Substitutions in a nanobody against a DUF5655 domain-containing protein

The surface covered by this nanobody (VHH) is a loop and the neighbouring strands of its target, a DUF5655 domain-containing protein from Bacteroidota, possibly represented here by a single domain. All structures and binding effects below are computed, and none has been measured.

Target sequence: MDYIAENPRIAHFFAGKSDITKSLFNHFIAEYYKIGHLHLVPTKTMIALATTGDDGPRIAWVSQLGKNFVHVVFPFRQLYPDNLCFTKMGQVPGSNQYNHHFRMYNPEDVNAEVKKFMKLAYKELG

Starting binder sequence: QVQLQESGGGLVQAGGSLRLSCAASGIILSNSVLAWYRQTPGKQRERIAIIAATGKTKYVDSVKGRFTISRDDAKNTMYLQMNSLIPEDTAVYYCNLFKRIGGIWLQFWGRGTQVTVSS

Backbone model:
Amino acid sequence: MDYIAENPRIAHFFAGKSDITKSLFNHFIAEYYKIGHLHLVPTKTMIALATTGDDGPRIAWVSQLGKNFVHVVFPFRQLYPDNLCFTKMGQVPGSNQYNHHFRMYNPEDVNAEVKKFMKLAYKELG
Amino acid sequence: QVQLQESGGGLVQAGGSLRLSCAASGIILSNSVLAWYRQTPGKQRERIAIIAATGKTKYVDSVKGRFTISRDDAKNTMYLQMNSLIPEDTAVYYCNLFKRIGGIWLQFWGRGTQVTVSS
Repeated sequence: MDYIAENPRIAHFFAGKSDITKSLFNHFIAEYYKIGHLHLVPTKTMIALATTGDDGPRIAWVSQLGKNFVHVVFPFRQLYPDNLCFTKMGQVPGSNQYNHHFRMYNPEDVNAEVKKFMKLAYKELG
Repeated sequence: QVQLQESGGGLVQAGGSLRLSCAASGIILSNSVLAWYRQTPGKQRERIAIIAATGKTKYVDSVKGRFTISRDDAKNTMYLQMNSLIPEDTAVYYCNLFKRIGGIWLQFWGRGTQVTVSS
């Protein structure tokens, strides 16, 4: 499924991006749609994943589209330090938001642990 | 004051073994989540092994069965036993600590130790 073609509002984020990066994005979104419905909402610099419409809760952010990777941030309300999949974790200063950073280089990086946290974000933030 | 100091890195031939240590000072390791990360040039640092306060461990597939994380809370030290090393294991290895004290999460990093695996 080509979620970029189906969502023209986010297409500009992919201008000049490799087929590898586009394929990783489409794979991540496909795996998320197995969990539940999403709205792909453009912001100034990021693609927000929202659950109940364009103004609904944000459960994740596609914060960077690299040469051969997709970077995703989960804005959990607590720290989950017992994981292998988050390369960076930290509190947003002055808030109860704890950004958990997942960088995807291969389709296989969306593994059982990542899917657990994708489901958790859907349930807790959505 | 809080310091995490890695040791035990170096040059080793493929198939060999190393044991990394991470000694903590200024903080008690008990009741913490401890991890080893590694970083190769041009790539983001990756988390490869963790050990929870309970002693439960997790490993990425690329090191599972070859690497063993452990902790010795009496010595305030964490270890990574690295067996059957391959050139792809060449990286700077960092120890990492998360501990919740007084409702606040504290995070500390070591300075890193180089591991080089020659073919």

Numbering is sequential along each chain and follows no antibody scheme. The target loop presents nonpolar Leu79, Pro81 and Leu84 alongside polar Asp82 and Asn83, while the strands supply Thr87, Met89, Tyr98 and Arg103. Each mutant is made from and compared with the template, the best design so far. Substitutions are always in the binder.

1. K58H replaces Lys58 in CDR2, which forms a salt bridge with target Asp82, hydrogen-bonds to its backbone and rests against Leu84, though it also lies near the like charge of target Lys116. The predicted interface is far worse than the template's. The mutant cannot be placed on the target with confidence, probably because histidine, shorter and mostly neutral, lacks the reach and charge to hold Asp82.

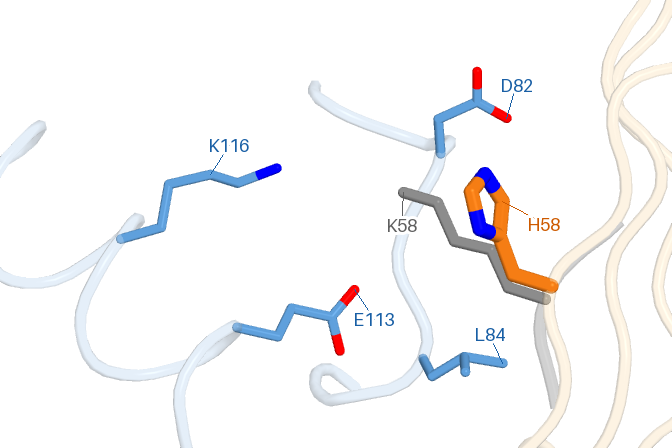
K58H, with the old side chain in gray, the new one in orange and target Asp82, Leu84, Glu113 and Lys116 in blue. The close-ups each come from a single predicted structure, whose polar contacts are dashed; the text counts only contacts that most of the models share.

2. Q107E puts a negative charge at a CDR3 position where glutamine only grazes target Met89. The resulting binder is predicted to be tighter than the template. Glu107 still only grazes Met89, while binder Gln44 gains a hydrogen bond to target Arg103. Any benefit seems indirect, as the glutamate's own contacts do not explain it. Q107E is carried forward.

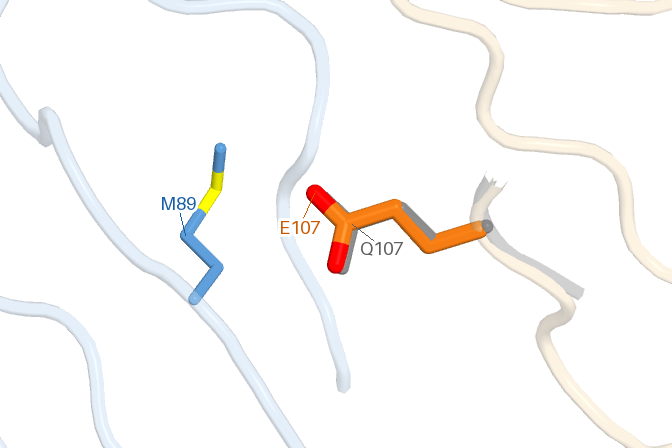
Q107E beside target Met89.

3. L29I/F98W changes Leu29 in CDR1, which has no stable contact with the target, and Phe98 in CDR3, which lies against target Leu79, Pro81 and Met89. When the pair is introduced, predicted binding declines sharply. Ile29 remains out of contact, and Trp98 meets the same three residues. The larger ring may fit poorly, but this mutant alone cannot separate the two substitutions.

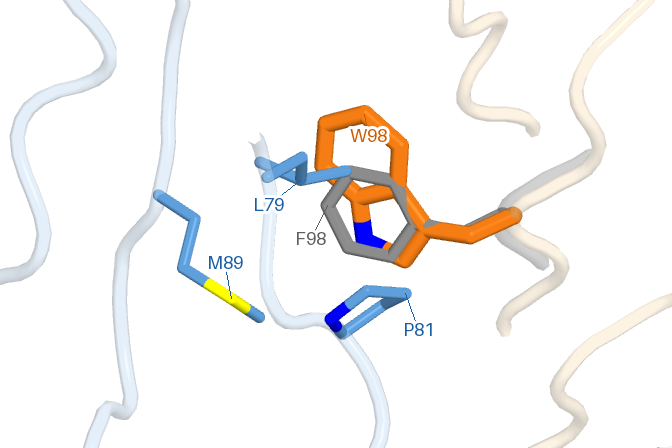
F98W with target Leu79, Pro81 and Met89.

4. L29I/I101V combines the same CDR1 substitution with a shorter side chain at Ile101 in CDR3. Neither original residue touches the target consistently. Predicted affinity is about level with the template, which is retained. The new residues also lack lasting contacts. Since L29I is tolerated here, F98W is the likelier cause of the preceding loss.

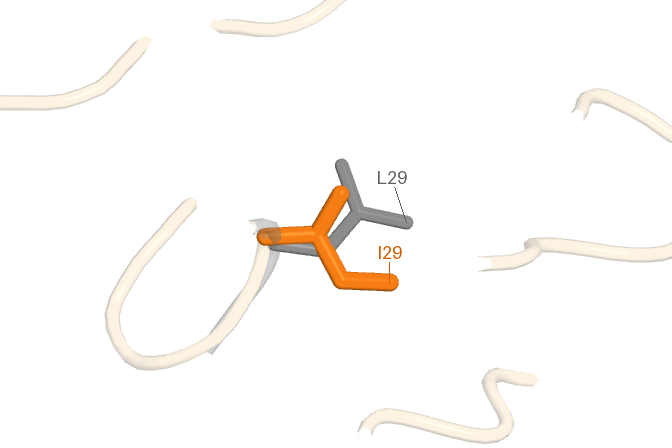
L29I, with no target residue near enough to be drawn.

5. W105E exchanges Trp105 in CDR3, which covers target Leu79 and Pro81, for an acidic residue. The modelled interface is far poorer than the template's. No reliable binding geometry emerges. Glutamate presumably fails to replace the broad nonpolar face of the indole, and its charge would be costly to bury against leucine and proline.

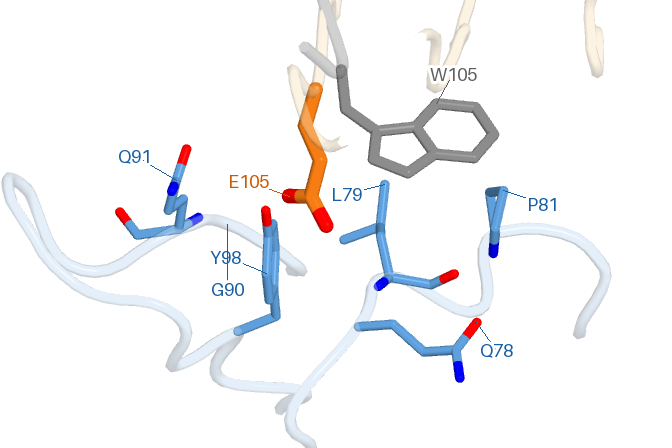
W105E, laid onto the earlier design's pose, with target residues including Leu79, Pro81 and Tyr98.

6. I50V removes one carbon from Ile50 in CDR2, which contacts target Asp82, Asn83 and Leu84. The mutant is expected to bind more tightly than the template. Val50 contacts only Leu84, and binder Gln44 loses its hydrogen bond to target Arg103. The smaller side chain may relieve crowding against the polar part of the loop while keeping the nonpolar contact, so fewer contacts need not mean a poorer fit. I50V joins the template.

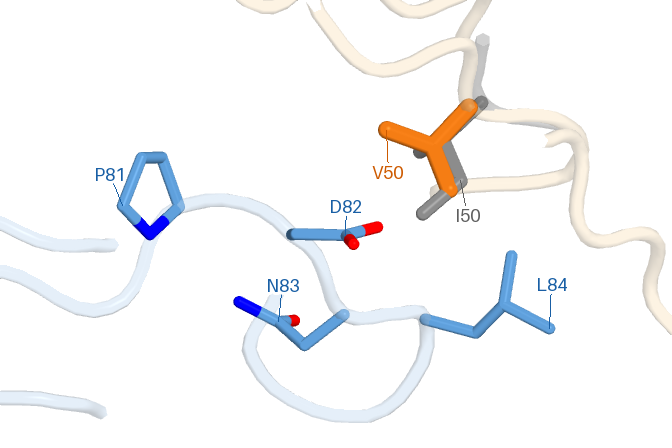
I50V with target Pro81, Asp82, Asn83 and Leu84.

7. A52N/Y59H alters two CDR2 residues: Ala52, which lightly touches target Asp82, and Tyr59, which lightly touches target Leu84. With both in the template, predicted binding improves. Asn52 sits against Asp82 and hydrogen-bonds to it, whereas His59 stays marginal. An amide donor suits an aspartate and offers a plausible explanation, although neither substitution is tested alone. Both are carried forward.

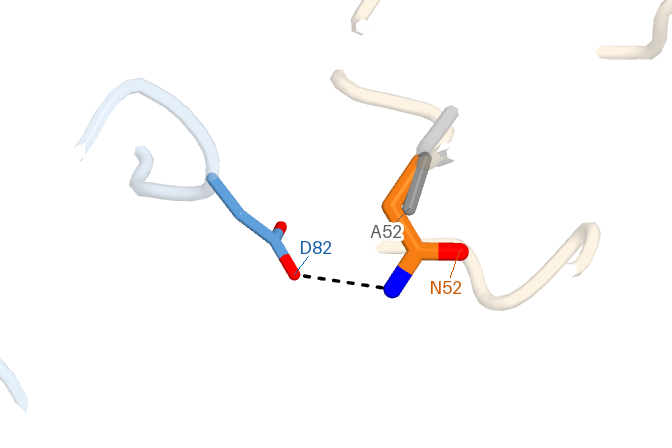
A52N with target Asp82.

8. E107F places an aromatic ring where Glu107 brushes target Met89. Predicted affinity falls, and the template keeps glutamate. Phe107 finds no stable partner, although binder Trp105 picks up a contact with target Tyr98. Glutamate thus outranks both glutamine and phenylalanine, perhaps through its charge, but the contacts leave the reason open.

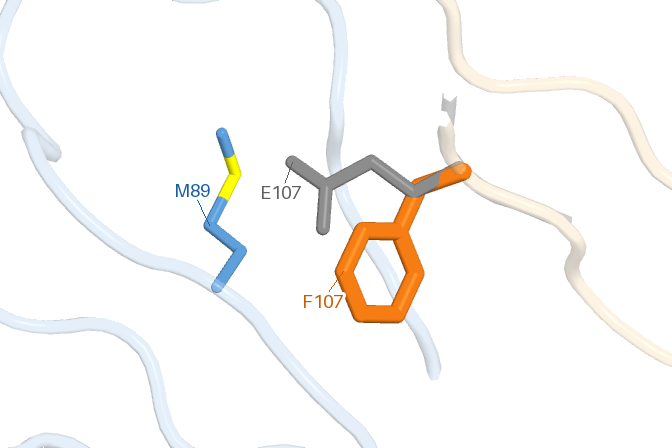
E107F beside target Met89.

9. F98Y adds a hydroxyl to the ring that rests on target Leu79, Pro81 and Met89. The computed interface is worse than the template's. Tyrosine keeps all three contacts and adds a hydrogen bond to the Met89 backbone. That bond may not repay the cost of fitting a polar group into a snug nonpolar site.

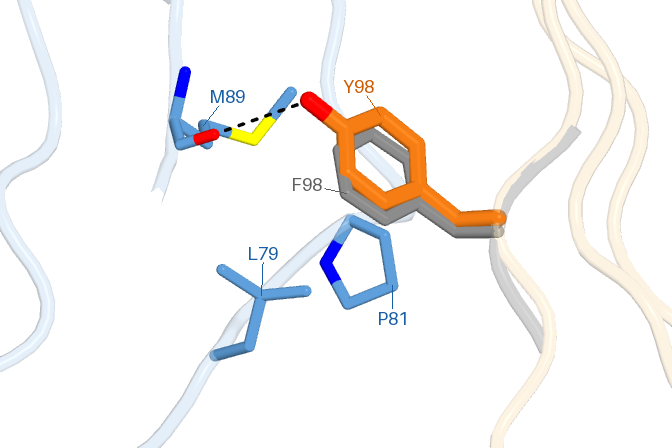
F98Y with target Leu79, Pro81 and Met89.

10. H59M gives a flexible, nonpolar side chain to position 59, where histidine just reaches target Leu84. The resulting binder is predicted to be about as tight as the template, which is unchanged. Methionine makes the same glancing contact, suggesting that this position is too peripheral to profit from added hydrophobicity.

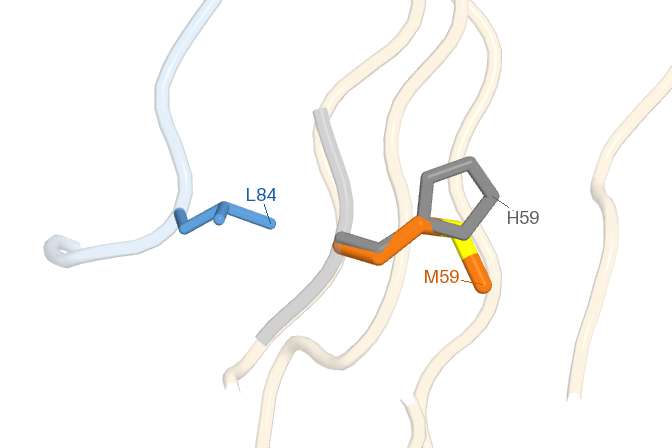
H59M beside target Leu84.

11. V33I/F98A enlarges Val33 in CDR1, which sits on target Pro81, and removes the Phe98 ring from target Leu79, Pro81 and Met89. When these are introduced, predicted binding declines steeply. Ile33 reaches both Pro81 and Asp82, Ala98 retains only Pro81, and the binder shifts on the target.

In the framework, binder Tyr37 loses its packing and backbone hydrogen bond with target Thr87, and binder Gln44 leaves Arg103. Binder Arg47 forms new hydrogen bonds to target Asn83 and the backbone of Phe86 and Thr87, apparently without compensating. Either substitution, or both, could be responsible.

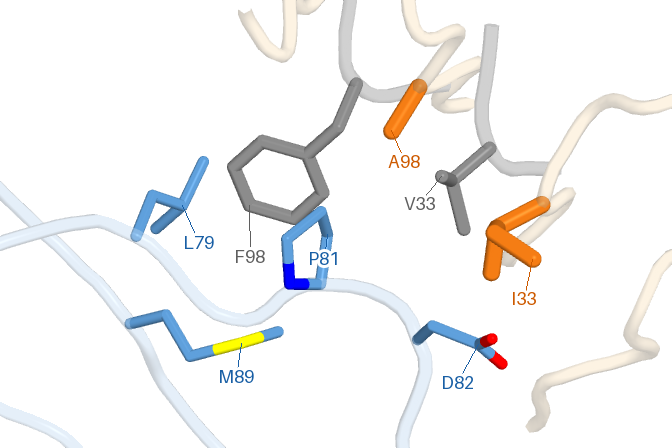
V33I/F98A with target Leu79, Pro81, Asp82 and Met89.

12. V33L alone lengthens the side chain that meets target Pro81. The prediction is a large loss of affinity. Leu33 still contacts Pro81, but the binder shifts, with the same losses at its Tyr37 and Gln44 and the same gains at its Arg47 as in the preceding mutant. Extra bulk at position 33 therefore seems enough to displace it.

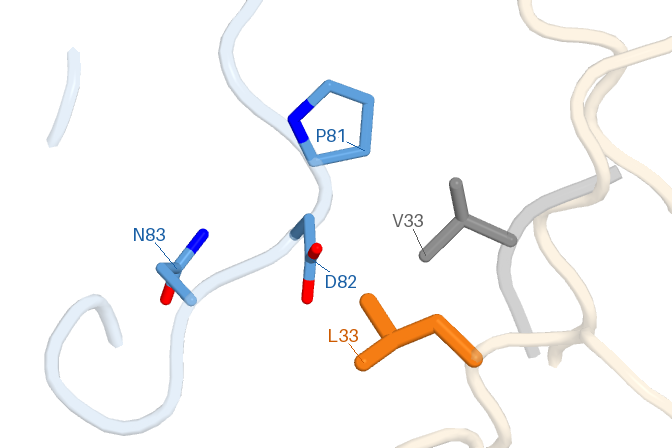
V33L with target Pro81, Asp82 and Asn83.

13. F98L substitutes an aliphatic side chain for the ring against target Leu79, Pro81 and Met89. The predicted interface is far worse than the template's. Leu98 loses Leu79 and only skims the other two. Binder Tyr37 also loses its contacts with target Thr87, and binder Asn52 its packing against Asp82. Hydrophobicity alone appears insufficient without the size and flat shape of the phenyl ring.

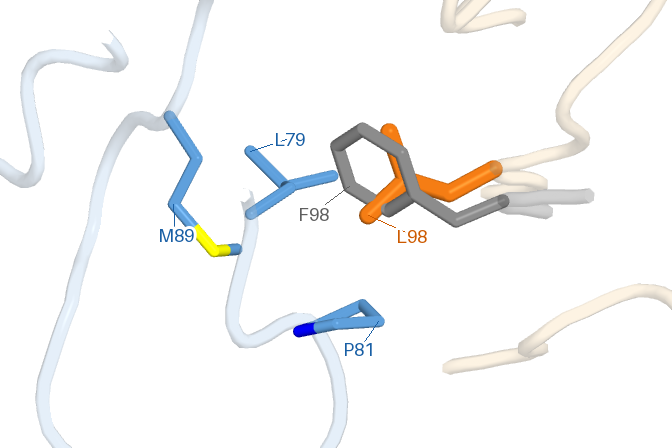
F98L with target Leu79, Pro81 and Met89.

14. V50Q/F98H makes two nonpolar residues polar: Val50, against target Leu84, and Phe98, against target Leu79, Pro81 and Met89. The resulting binder is expected to be far looser than the template. Its position on the target is too uncertain to assign contacts. Both new side chains plausibly mismatch these nonpolar partners, but their effects cannot be separated.

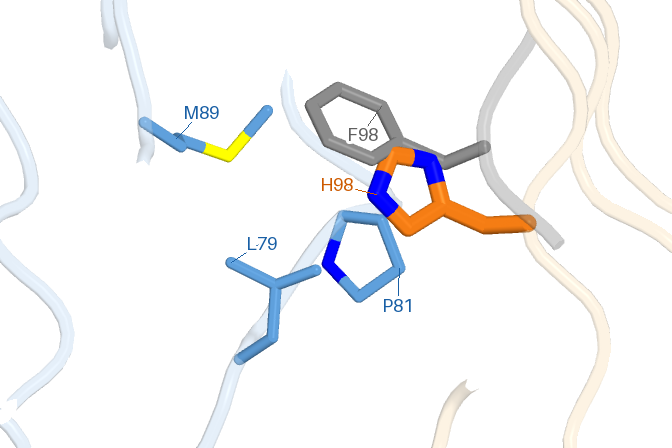
F98H with target Leu79, Pro81 and Met89.

15. H59A trims to a methyl group the histidine that brushes target Leu84. When it is introduced, predicted binding holds roughly steady, and the template is retained. Alanine keeps the faint contact. The similar results for histidine, methionine and alanine suggest that this side chain contributes little.

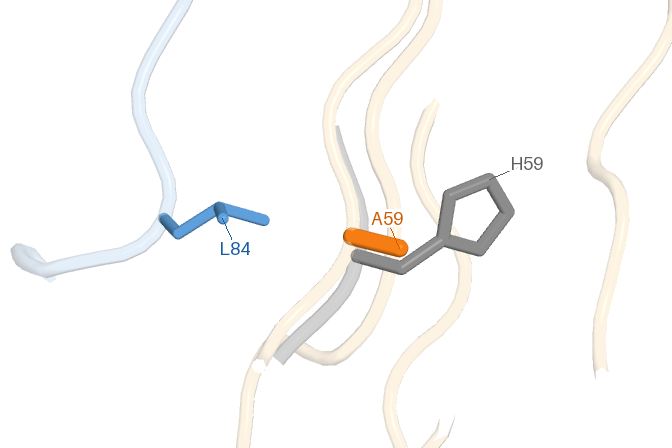
H59A beside target Leu84.

The best design overall carries I50V/A52N/Y59H/Q107E. It is predicted to bind far better than the starting nanobody, and its interface is modelled with confidence.

Final binder sequence: QVQLQESGGGLVQAGGSLRLSCAASGIILSNSVLAWYRQTPGKQRERIAVINATGKTKHVDSVKGRFTISRDDAKNTMYLQMNSLIPEDTAVYYCNLFKRIGGIWLEFWGRGTQVTVSS

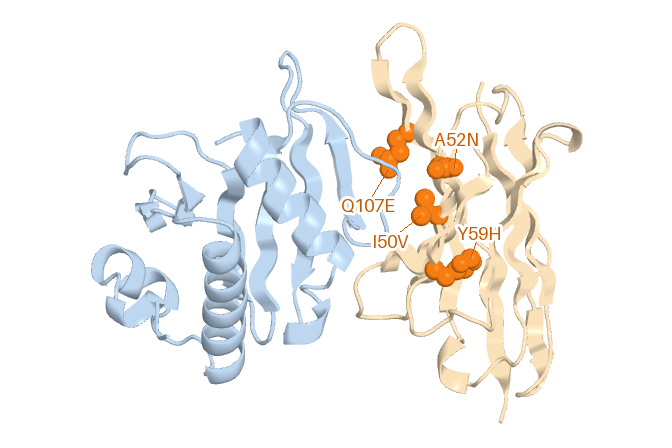
The whole final complex, with the target in pale blue, the binder in pale orange and the side chains that differ from the start as orange spheres.

The predictions favor a binder that closely fits the nonpolar surface of target Leu79, Pro81 and Met89, using phenylalanine at position 98, tryptophan at 105 and a compact valine at 33. Around target Asp82 they favor charged and polar partners: Lys58, which in the final model also forms a salt bridge with target Glu113, and probably Asn52. Against target Leu84, valine is preferred to isoleucine at position 50. Binder Tyr37, Gln44, Arg47 and Val60 add framework contacts but are not varied.

Glutamate is favored at position 107 for reasons that remain unclear, while 29, 59 and 101 appear tolerant of the substitutions tried. The predictions argue against added bulk at 33, histidine at 58, an acid at 105, and larger, smaller or more polar residues at 98, even one that adds a hydrogen bond.